Student: The target is very short patch repair protein: MSRQRSKNTAPEVRVRKILHSRGIRFRTDVKLEADLRTRADIAWRQLGLAIFIDGCFWHGCPEHATRPAANADWWARKLDNNVERDRQTDAVLRGRGWMVRRYWEHECADSVADDISSVINLLRLRPDRP

The starting minibinder is: RLKIYEAKIENKDGNIYLYLQDDKGVIAVNFGFKKNSDSIQFVKQFLKLMKILKEIKEKEIKGKTDEELYDILKEKAKKNKLFKEVFKLIQ

Here is the predicted structure of the unmutated complex.
């Protein structure tokens, strides 16, 4: 299992290609708030929608997260801290009006793109626009 | 696709907010003001939302008169919680 995505297999790129093929415009690697370090993988500022595509190892994926045999207690705590940090980040962003959705890198890119497309369409029904 | 398993409607300062819960979290939709004179426009916007959620098909609402659309909402409200909550709002 890789801690880093390879150029040719990155799930984020696959999702972006599908969205692009559907004529959906987006921004990538988006700094969401000036005072926060957090960057969304994909975002729509006008909709307040932020998307994260989480790697299975670093974000505690229940299906694919592995615990190295050596230093198992350290790795368990490290992964738990990452999950808690994600939870805290999401809460802060939601408190500031962002809609945050997280998808695992193992999820089917077509399914992820379908979900995102539906959310975009729901948010576009809003009568007020920033 | 979106597997909404819980929904809540809230009227807040004259705005209708729909909170739709799925396995990824809550989708909050500001549906706008409900106006007495615009009740059918509210129904039309709601049916558009329900089509996005796949709770109603395009062919069920295409080409319908305003009265027919109201009747569709009324009938769906008998079996569907979200339709029921919206139907209450236009009574």
């Amino acid at each position: 299992m890789s801690r880093q995505r390879s150029k040719n297999t990155a799930p984020e790129v696959r999702v972006r290609k599908i969205l692009h093929s559907r004529g959906i415009r987006f921004r990538t690697d988006v700094k969401l708030e000036a005072d926060l370090r957090t960057r969304a993988d994909i975002a729509w500022r006008q909709l307040g929608l932020a998307i994260f595509i989480d790697g299975c190892f670093w974000h505690g994926c229940p299906e694919h997260a592995t615990r190295p045999a050596a230093n198992a207690d350290w790795w368990a705590r490290k992964l738990d801290n990452n999950v808690e940090r994600d939870r805290q980040t999401d809460a802060v962003l939601r408190g500031r009006g962002w809609m945050v959705r997280r998808y695992w890198e193992h999820e089917c890119a077509d399914s992820v793109a379908d979900d995102i497309s539906s959310v975009i369409n729901l948010l576009r029904l809003r009568p007020d626009r920033p | 696709r979106l597997k909404i398993y819980e929904a809540k409607i809230e009227n807040k300062d004259g705005n209708i907010y729909l909170y739709l819960q799925d396995d990824k979290g809550v989708i909050a939709v500001n549906f706008g003001f409900k106006k007495n004179s615009d009740s059918i426009q509210f129904v039309k916007q709601f049916l558009k939302l329900m089509k996005i959620l796949k709770e109603i098909k395009e062919k069920e609402i295409k080409g319908k008169t305003d009265e027919e659309l109201y009747d569709i909402l009324k009938e769906k409200a008998k079996k569907n919680k979200l339709f029921k909550e919206v139907f209450k709002l236009i009574q």

Every structure and effect on binding here is a model's prediction, with nothing measured.

Would I52E help or hurt the interaction with the target?

Tutor: It is predicted to hurt. I52, in the binder's first helix, lies against target residues S118, N121, L122 and L125. Glutamate keeps N121 and L122 and adds a hydrogen bond to N121, but loses S118 and L125. The new bond apparently cannot make up for the lost packing. The starting design remains the parent, on which the next mutation is made.

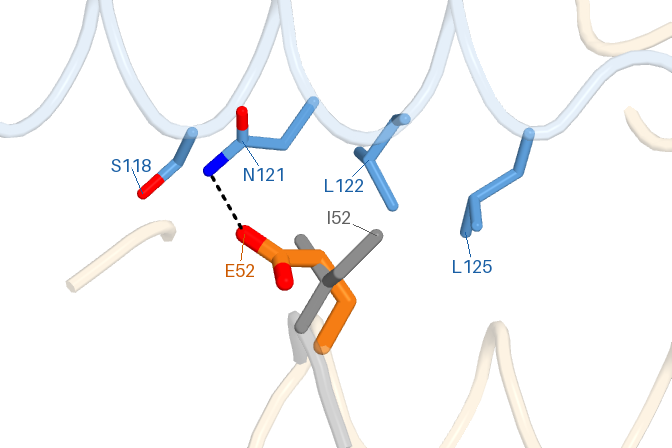
Binder mutation I52E, with the old side chain gray, the new one orange, and target residues S118, N121, L122 and L125 blue. In every panel, a dashed line is a polar contact in that particular model; the text goes by what most predictions agree on, which may be fewer bonds.

Student: Does the L53E design bind more tightly or more loosely than the parent?

Tutor: Far more loosely, by prediction. L53, in the same binder helix, rests on the target's L122. With glutamate, the binder has no reliable modelled position, so there are no new contacts to read. A charge is probably a poor partner for that nonpolar leucine.

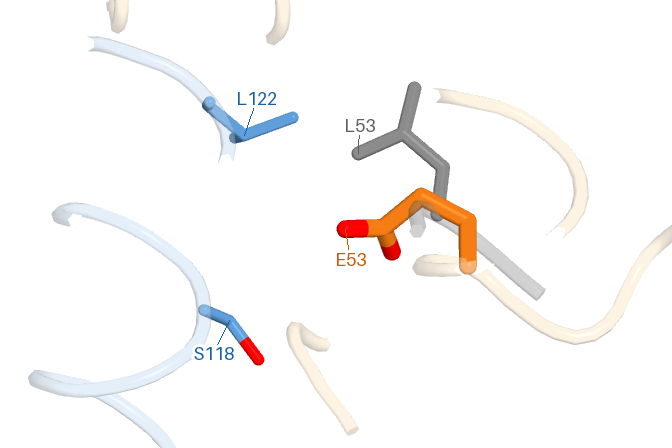
L53E beside the target's S118 and L122.

Student: Is binding worse or better with L2I?

Tutor: Predicted binding is worse. From a binder loop, L2 reaches the target's D115, S118 and V119. Isoleucine keeps the last two but loses D115. It is the same size as leucine but branches closer to the backbone, so shape seems to matter here.

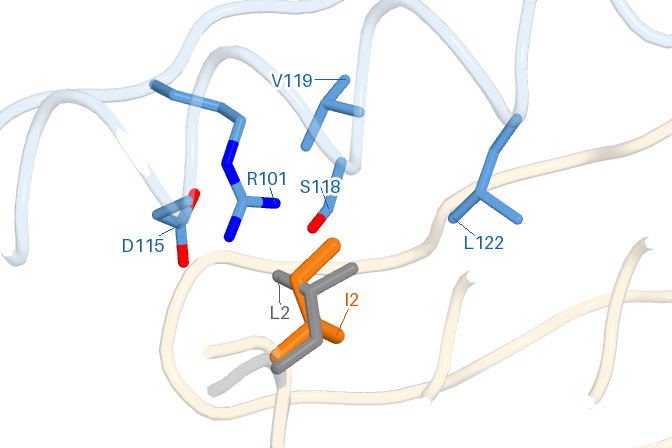
L2I among target residues including D115, S118 and V119.

Student: Is the K24F design a stronger or weaker binder than the parent?

Tutor: It is expected to be much weaker. K24, in a binder loop, lies along the target's R101 and Y103, donates a hydrogen bond to the backbone of R102 and forms a salt bridge with E107. The phenylalanine design cannot be placed with confidence, plausibly because the ring can make neither polar interaction.

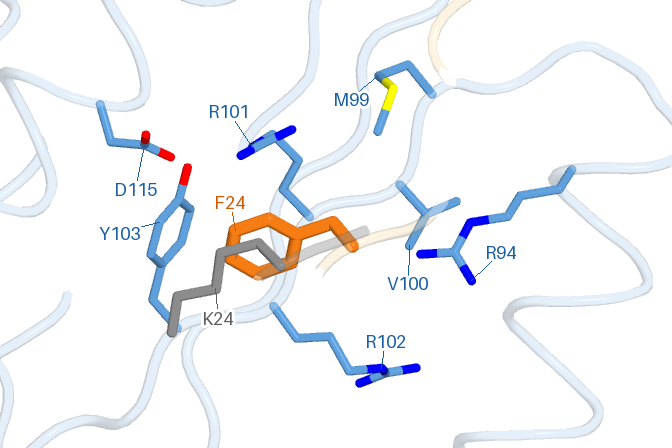
K24F with target residues including R101, R102 and Y103.

Student: Is I52F predicted to improve on the parent?

Tutor: No, it is a step backward. The ring keeps the target's S118, N121 and L122 but loses L125. Elsewhere, the binder's L2 and L20 gain contact with L122, without rescuing the design. A bigger nonpolar side chain does not necessarily fit better.

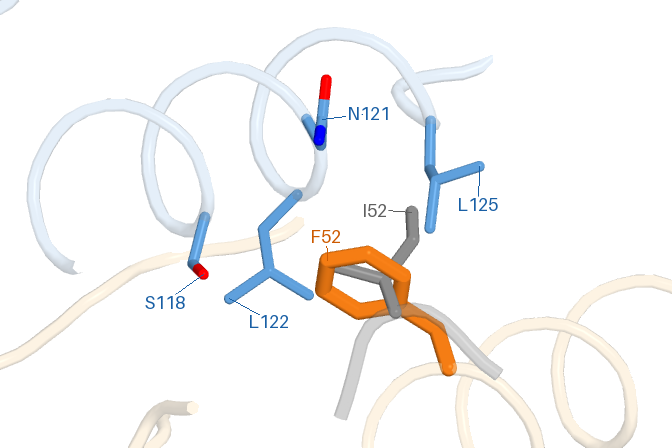
I52F next to the target's S118, N121, L122 and L125.

Student: Would I52V help or hurt?

Tutor: It hurts in the prediction. Valine is one carbon shorter than isoleucine, and while it still meets the target's S118, N121 and L122, it too loses L125. That suggests isoleucine has the reach and shape to span this stretch of target helix.

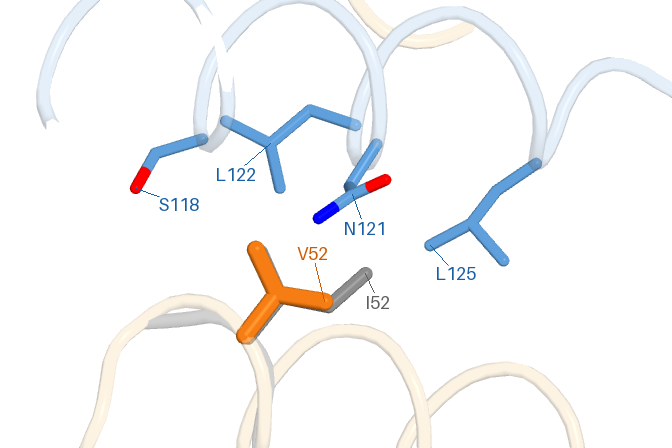
I52V with target residues S118, N121, L122 and L125.

Student: Does L20S make binding tighter or looser?

Tutor: Much looser, as modelled. L20, in the binder's second strand, only grazes the target's L122, yet serine leaves no dependable bound arrangement. So faint a contact does not explain the result. Leucine may support the binder's own fold in a way that small, polar serine cannot.

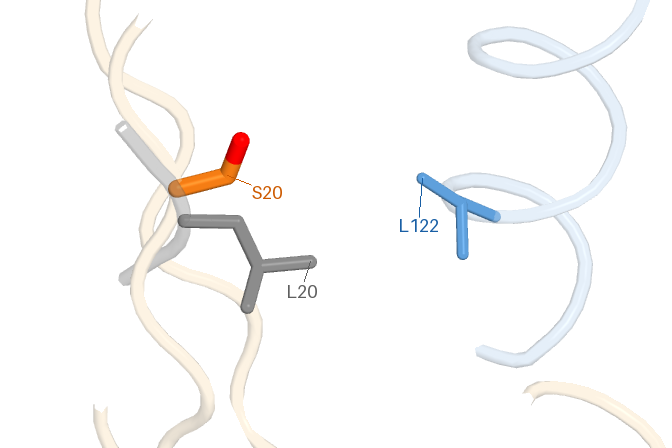
L20S overlaid on the parent's pose, near the target's L122.

Student: Is binding worse or better with L53H?

Tutor: It is computed to be far worse. Where leucine meets the target's L122, histidine puts a flat, partly polar ring, and the binder's placement becomes uncertain. As with glutamate, polarity seems poorly tolerated here.

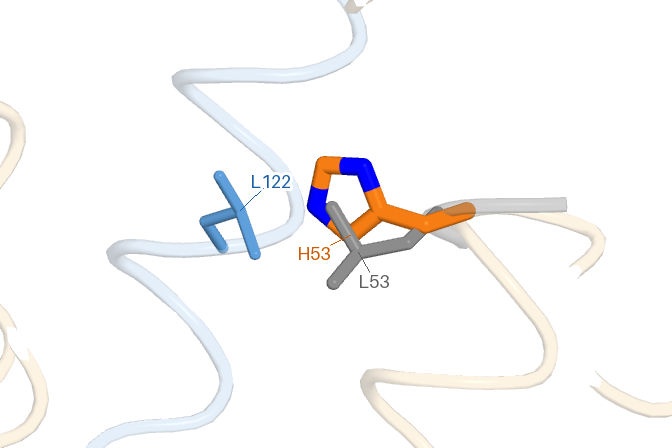
L53H beside the target's L122.

Student: Is the K24E design stronger or weaker than the parent?

Tutor: Far weaker in predicted binding, with no trustworthy complex to inspect. Glutamate cannot donate lysine's hydrogen bond to the target's R102 backbone, and it would likely repel E107. Together with K24F, this points to a need for a positively charged hydrogen bond donor.

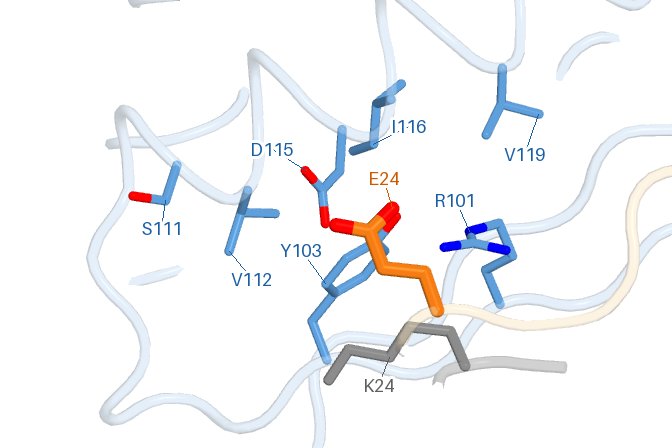
K24E overlaid on the parent's pose, with target residues including R101, Y103 and D115.

Student: Should we expect I27S to be an improvement?

Tutor: No, a large setback is predicted. I27, in the binder's third strand, nestles against the target's M99, R101 and L122. The serine design finds no convincing position on the target. Serine is probably too small and polar to cover that surface, where even arginine offers a hydrocarbon stem.

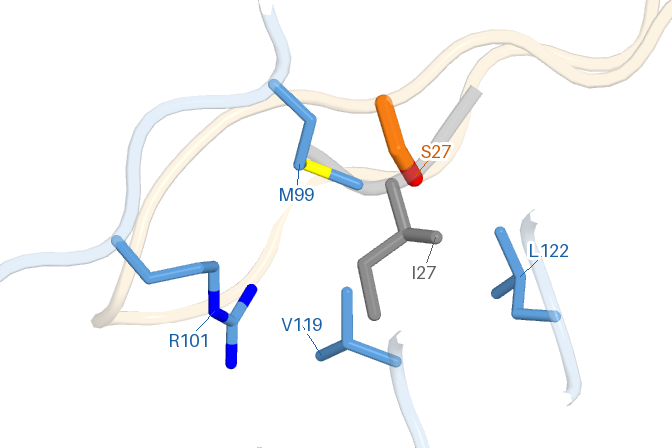
I27S amid the target's M99, R101, V119 and L122.

Student: Would L53M help or hurt the interaction?

Tutor: It is predicted to hurt, though less than glutamate or histidine. Leucine sits against the target's L122, whereas methionine only brushes it. Staying nonpolar seems to limit the damage, but the flexible, unbranched chain may fill the space less well.

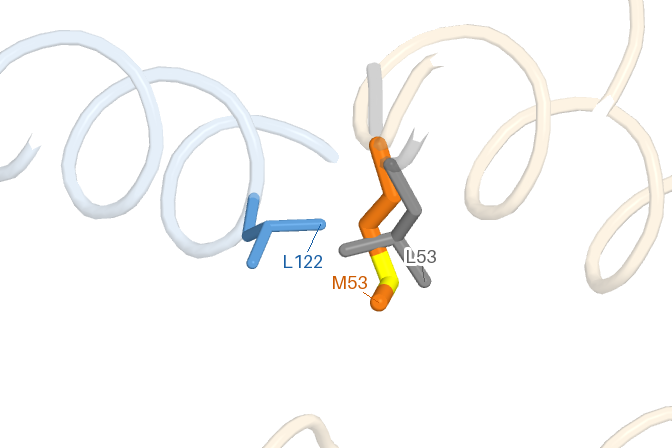
L53M near the target's L122.

Student: Does the A28E design bind more tightly or more loosely than the parent?

Tutor: More tightly, by prediction, so it becomes the parent. In the binder's third strand, alanine and glutamate alike make only marginal contact with the target's M99 and L123, which leaves the gain unexplained. A negative charge might suit this arginine-rich face of the target, but no salt bridge appears.

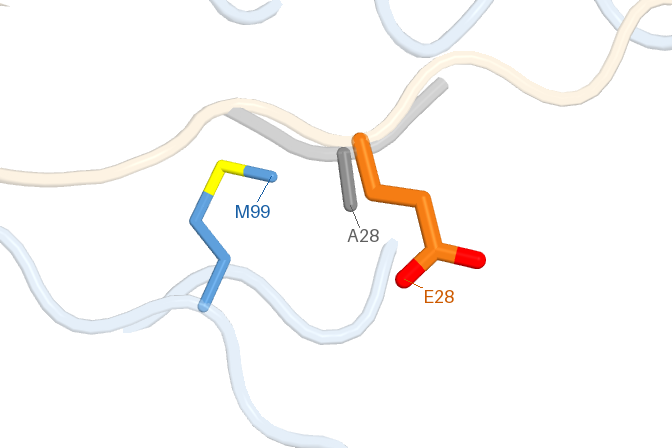
A28E beside the target's M99.

Student: Is binding worse or better with Q45K?

Tutor: Better, as computed, and Q45K joins A28E in the parent. From the binder's first helix, both glutamine and lysine hydrogen bond to the backbone of the target's L125. A charged donor may suit a carbonyl at the end of a target helix, although the contacts show no difference.

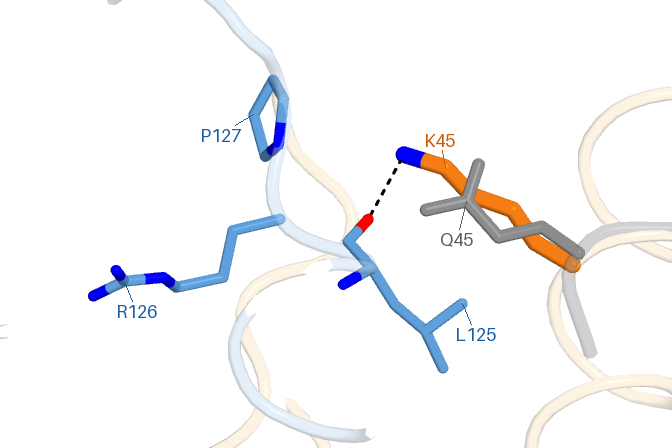
Q45K with the target's L125, R126 and P127.

Student: Does N30Y give a stronger or weaker binder than this parent?

Tutor: A weaker one is predicted. In this parent, N30 on the third strand just skims the target's L125, R126 and P127. Tyrosine settles against P127 alone. The contacts do not show why that is worse, but a closer contact is no guarantee of a gain. N30 stays.

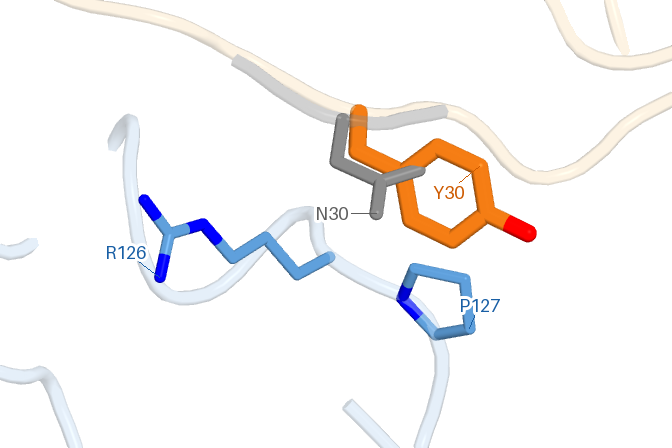
N30Y next to the target's R126 and P127.

Student: Is I52S predicted to be an improvement?

Tutor: No, it is a long step backward. Isoleucine's packing across the target's S118, N121, L122 and L125 dwindles to a faint touch on L122. The binder's K45 also loses its hydrogen bond to the L125 backbone, suggesting that I52 helps hold neighbouring contacts in place.

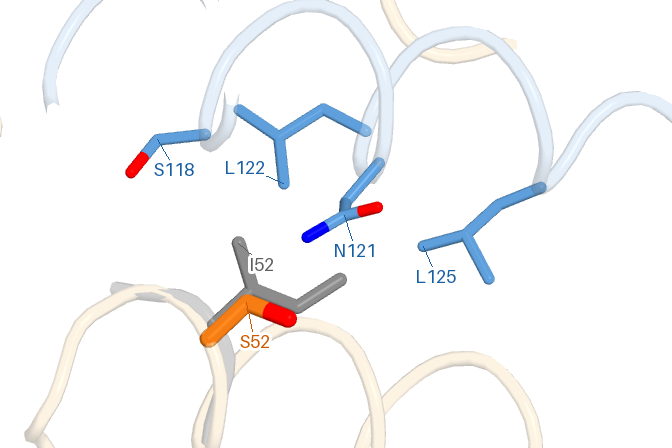
I52S with the target's S118, N121, L122 and L125.

Student: Would L49A help or hurt?

Tutor: It helps in the prediction, and is carried forward. L49, in the binder's first helix, presses on the target's L122 and L125, which alanine hardly reaches. Meanwhile the binder's L20 and V29 gain packing against L122, and its I27 against the target's R101, while its L53 loses L122. The V29 and I27 contacts restore ones seen in the starting design. Removing bulk may let the binder's strands settle closer to the target.

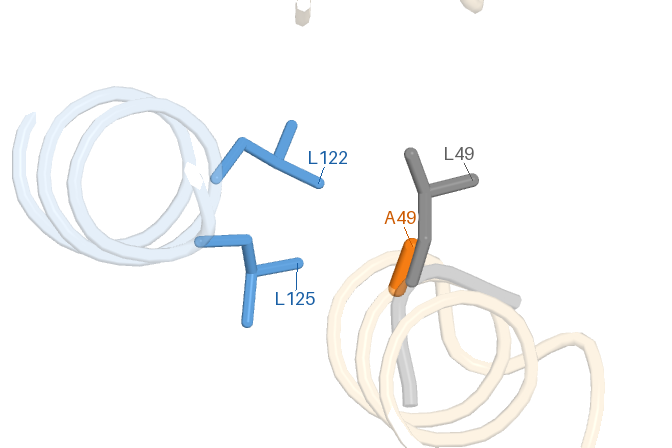
L49A beside the target's L122 and L125.

Student: Does the K24R design bind more tightly or more loosely than the parent?

Tutor: Neither; it is expected to bind about as well, so lysine stays. Arginine preserves the contacts with the target's R101, Y103, R102 and E107, adding a salt bridge to D115 and a backbone hydrogen bond to R94. It also brings its positive charge close to that of R101, which may cancel those gains.

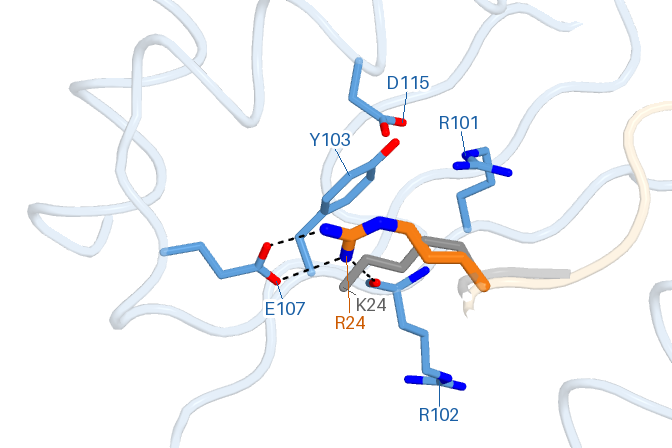
K24R among the target's R101, R102, Y103, E107 and D115.

Student: Which design is best overall?

Tutor: The one carrying A28E, Q45K and L49A. Its predicted binding is far better than the starting design's, and its interface is modelled with confidence.

Its sequence is: RLKIYEAKIENKDGNIYLYLQDDKGVIEVNFGFKKNSDSIQFVKKFLKAMKILKEIKEKEIKGKTDEELYDILKEKAKKNKLFKEVFKLIQ

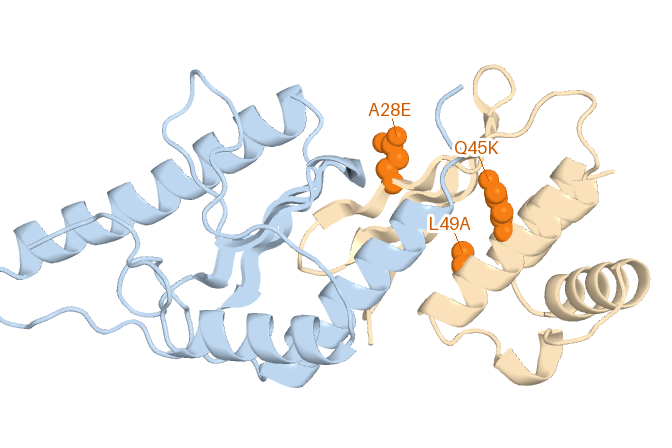
The whole final complex, with the target pale blue, the binder pale orange and the side chains that differ from the start as orange spheres.

Student: What does this target want from a binder?

Tutor: The predictions favor well-fitted nonpolar side chains along the target helix from D115 to L125. On the binder, that means leucine at 2 and isoleucine at 52, where even close relatives do worse. The binder's L20 and V29 meet L122, its F31 and K48 meet L125, and its I27 spans M99, R101 and V119. Leucine is also preferred at binder position 53, though those comparisons precede L49A, which loosens its contact.

Around the target's strand, they favor paired charges. The binder's D22 pairs with R101, though no mutation tests it, and a lysine or arginine at binder position 24 reaches E107 and the R102 backbone. The predicted gains come from glutamate at 28, lysine at 45 and a small alanine at 49.

They argue against serine at binder positions 20, 27 and 52, glutamate or histidine at 53, glutamate at 52, aromatic rings at 30 and 52, and any loss of the positive charge at 24.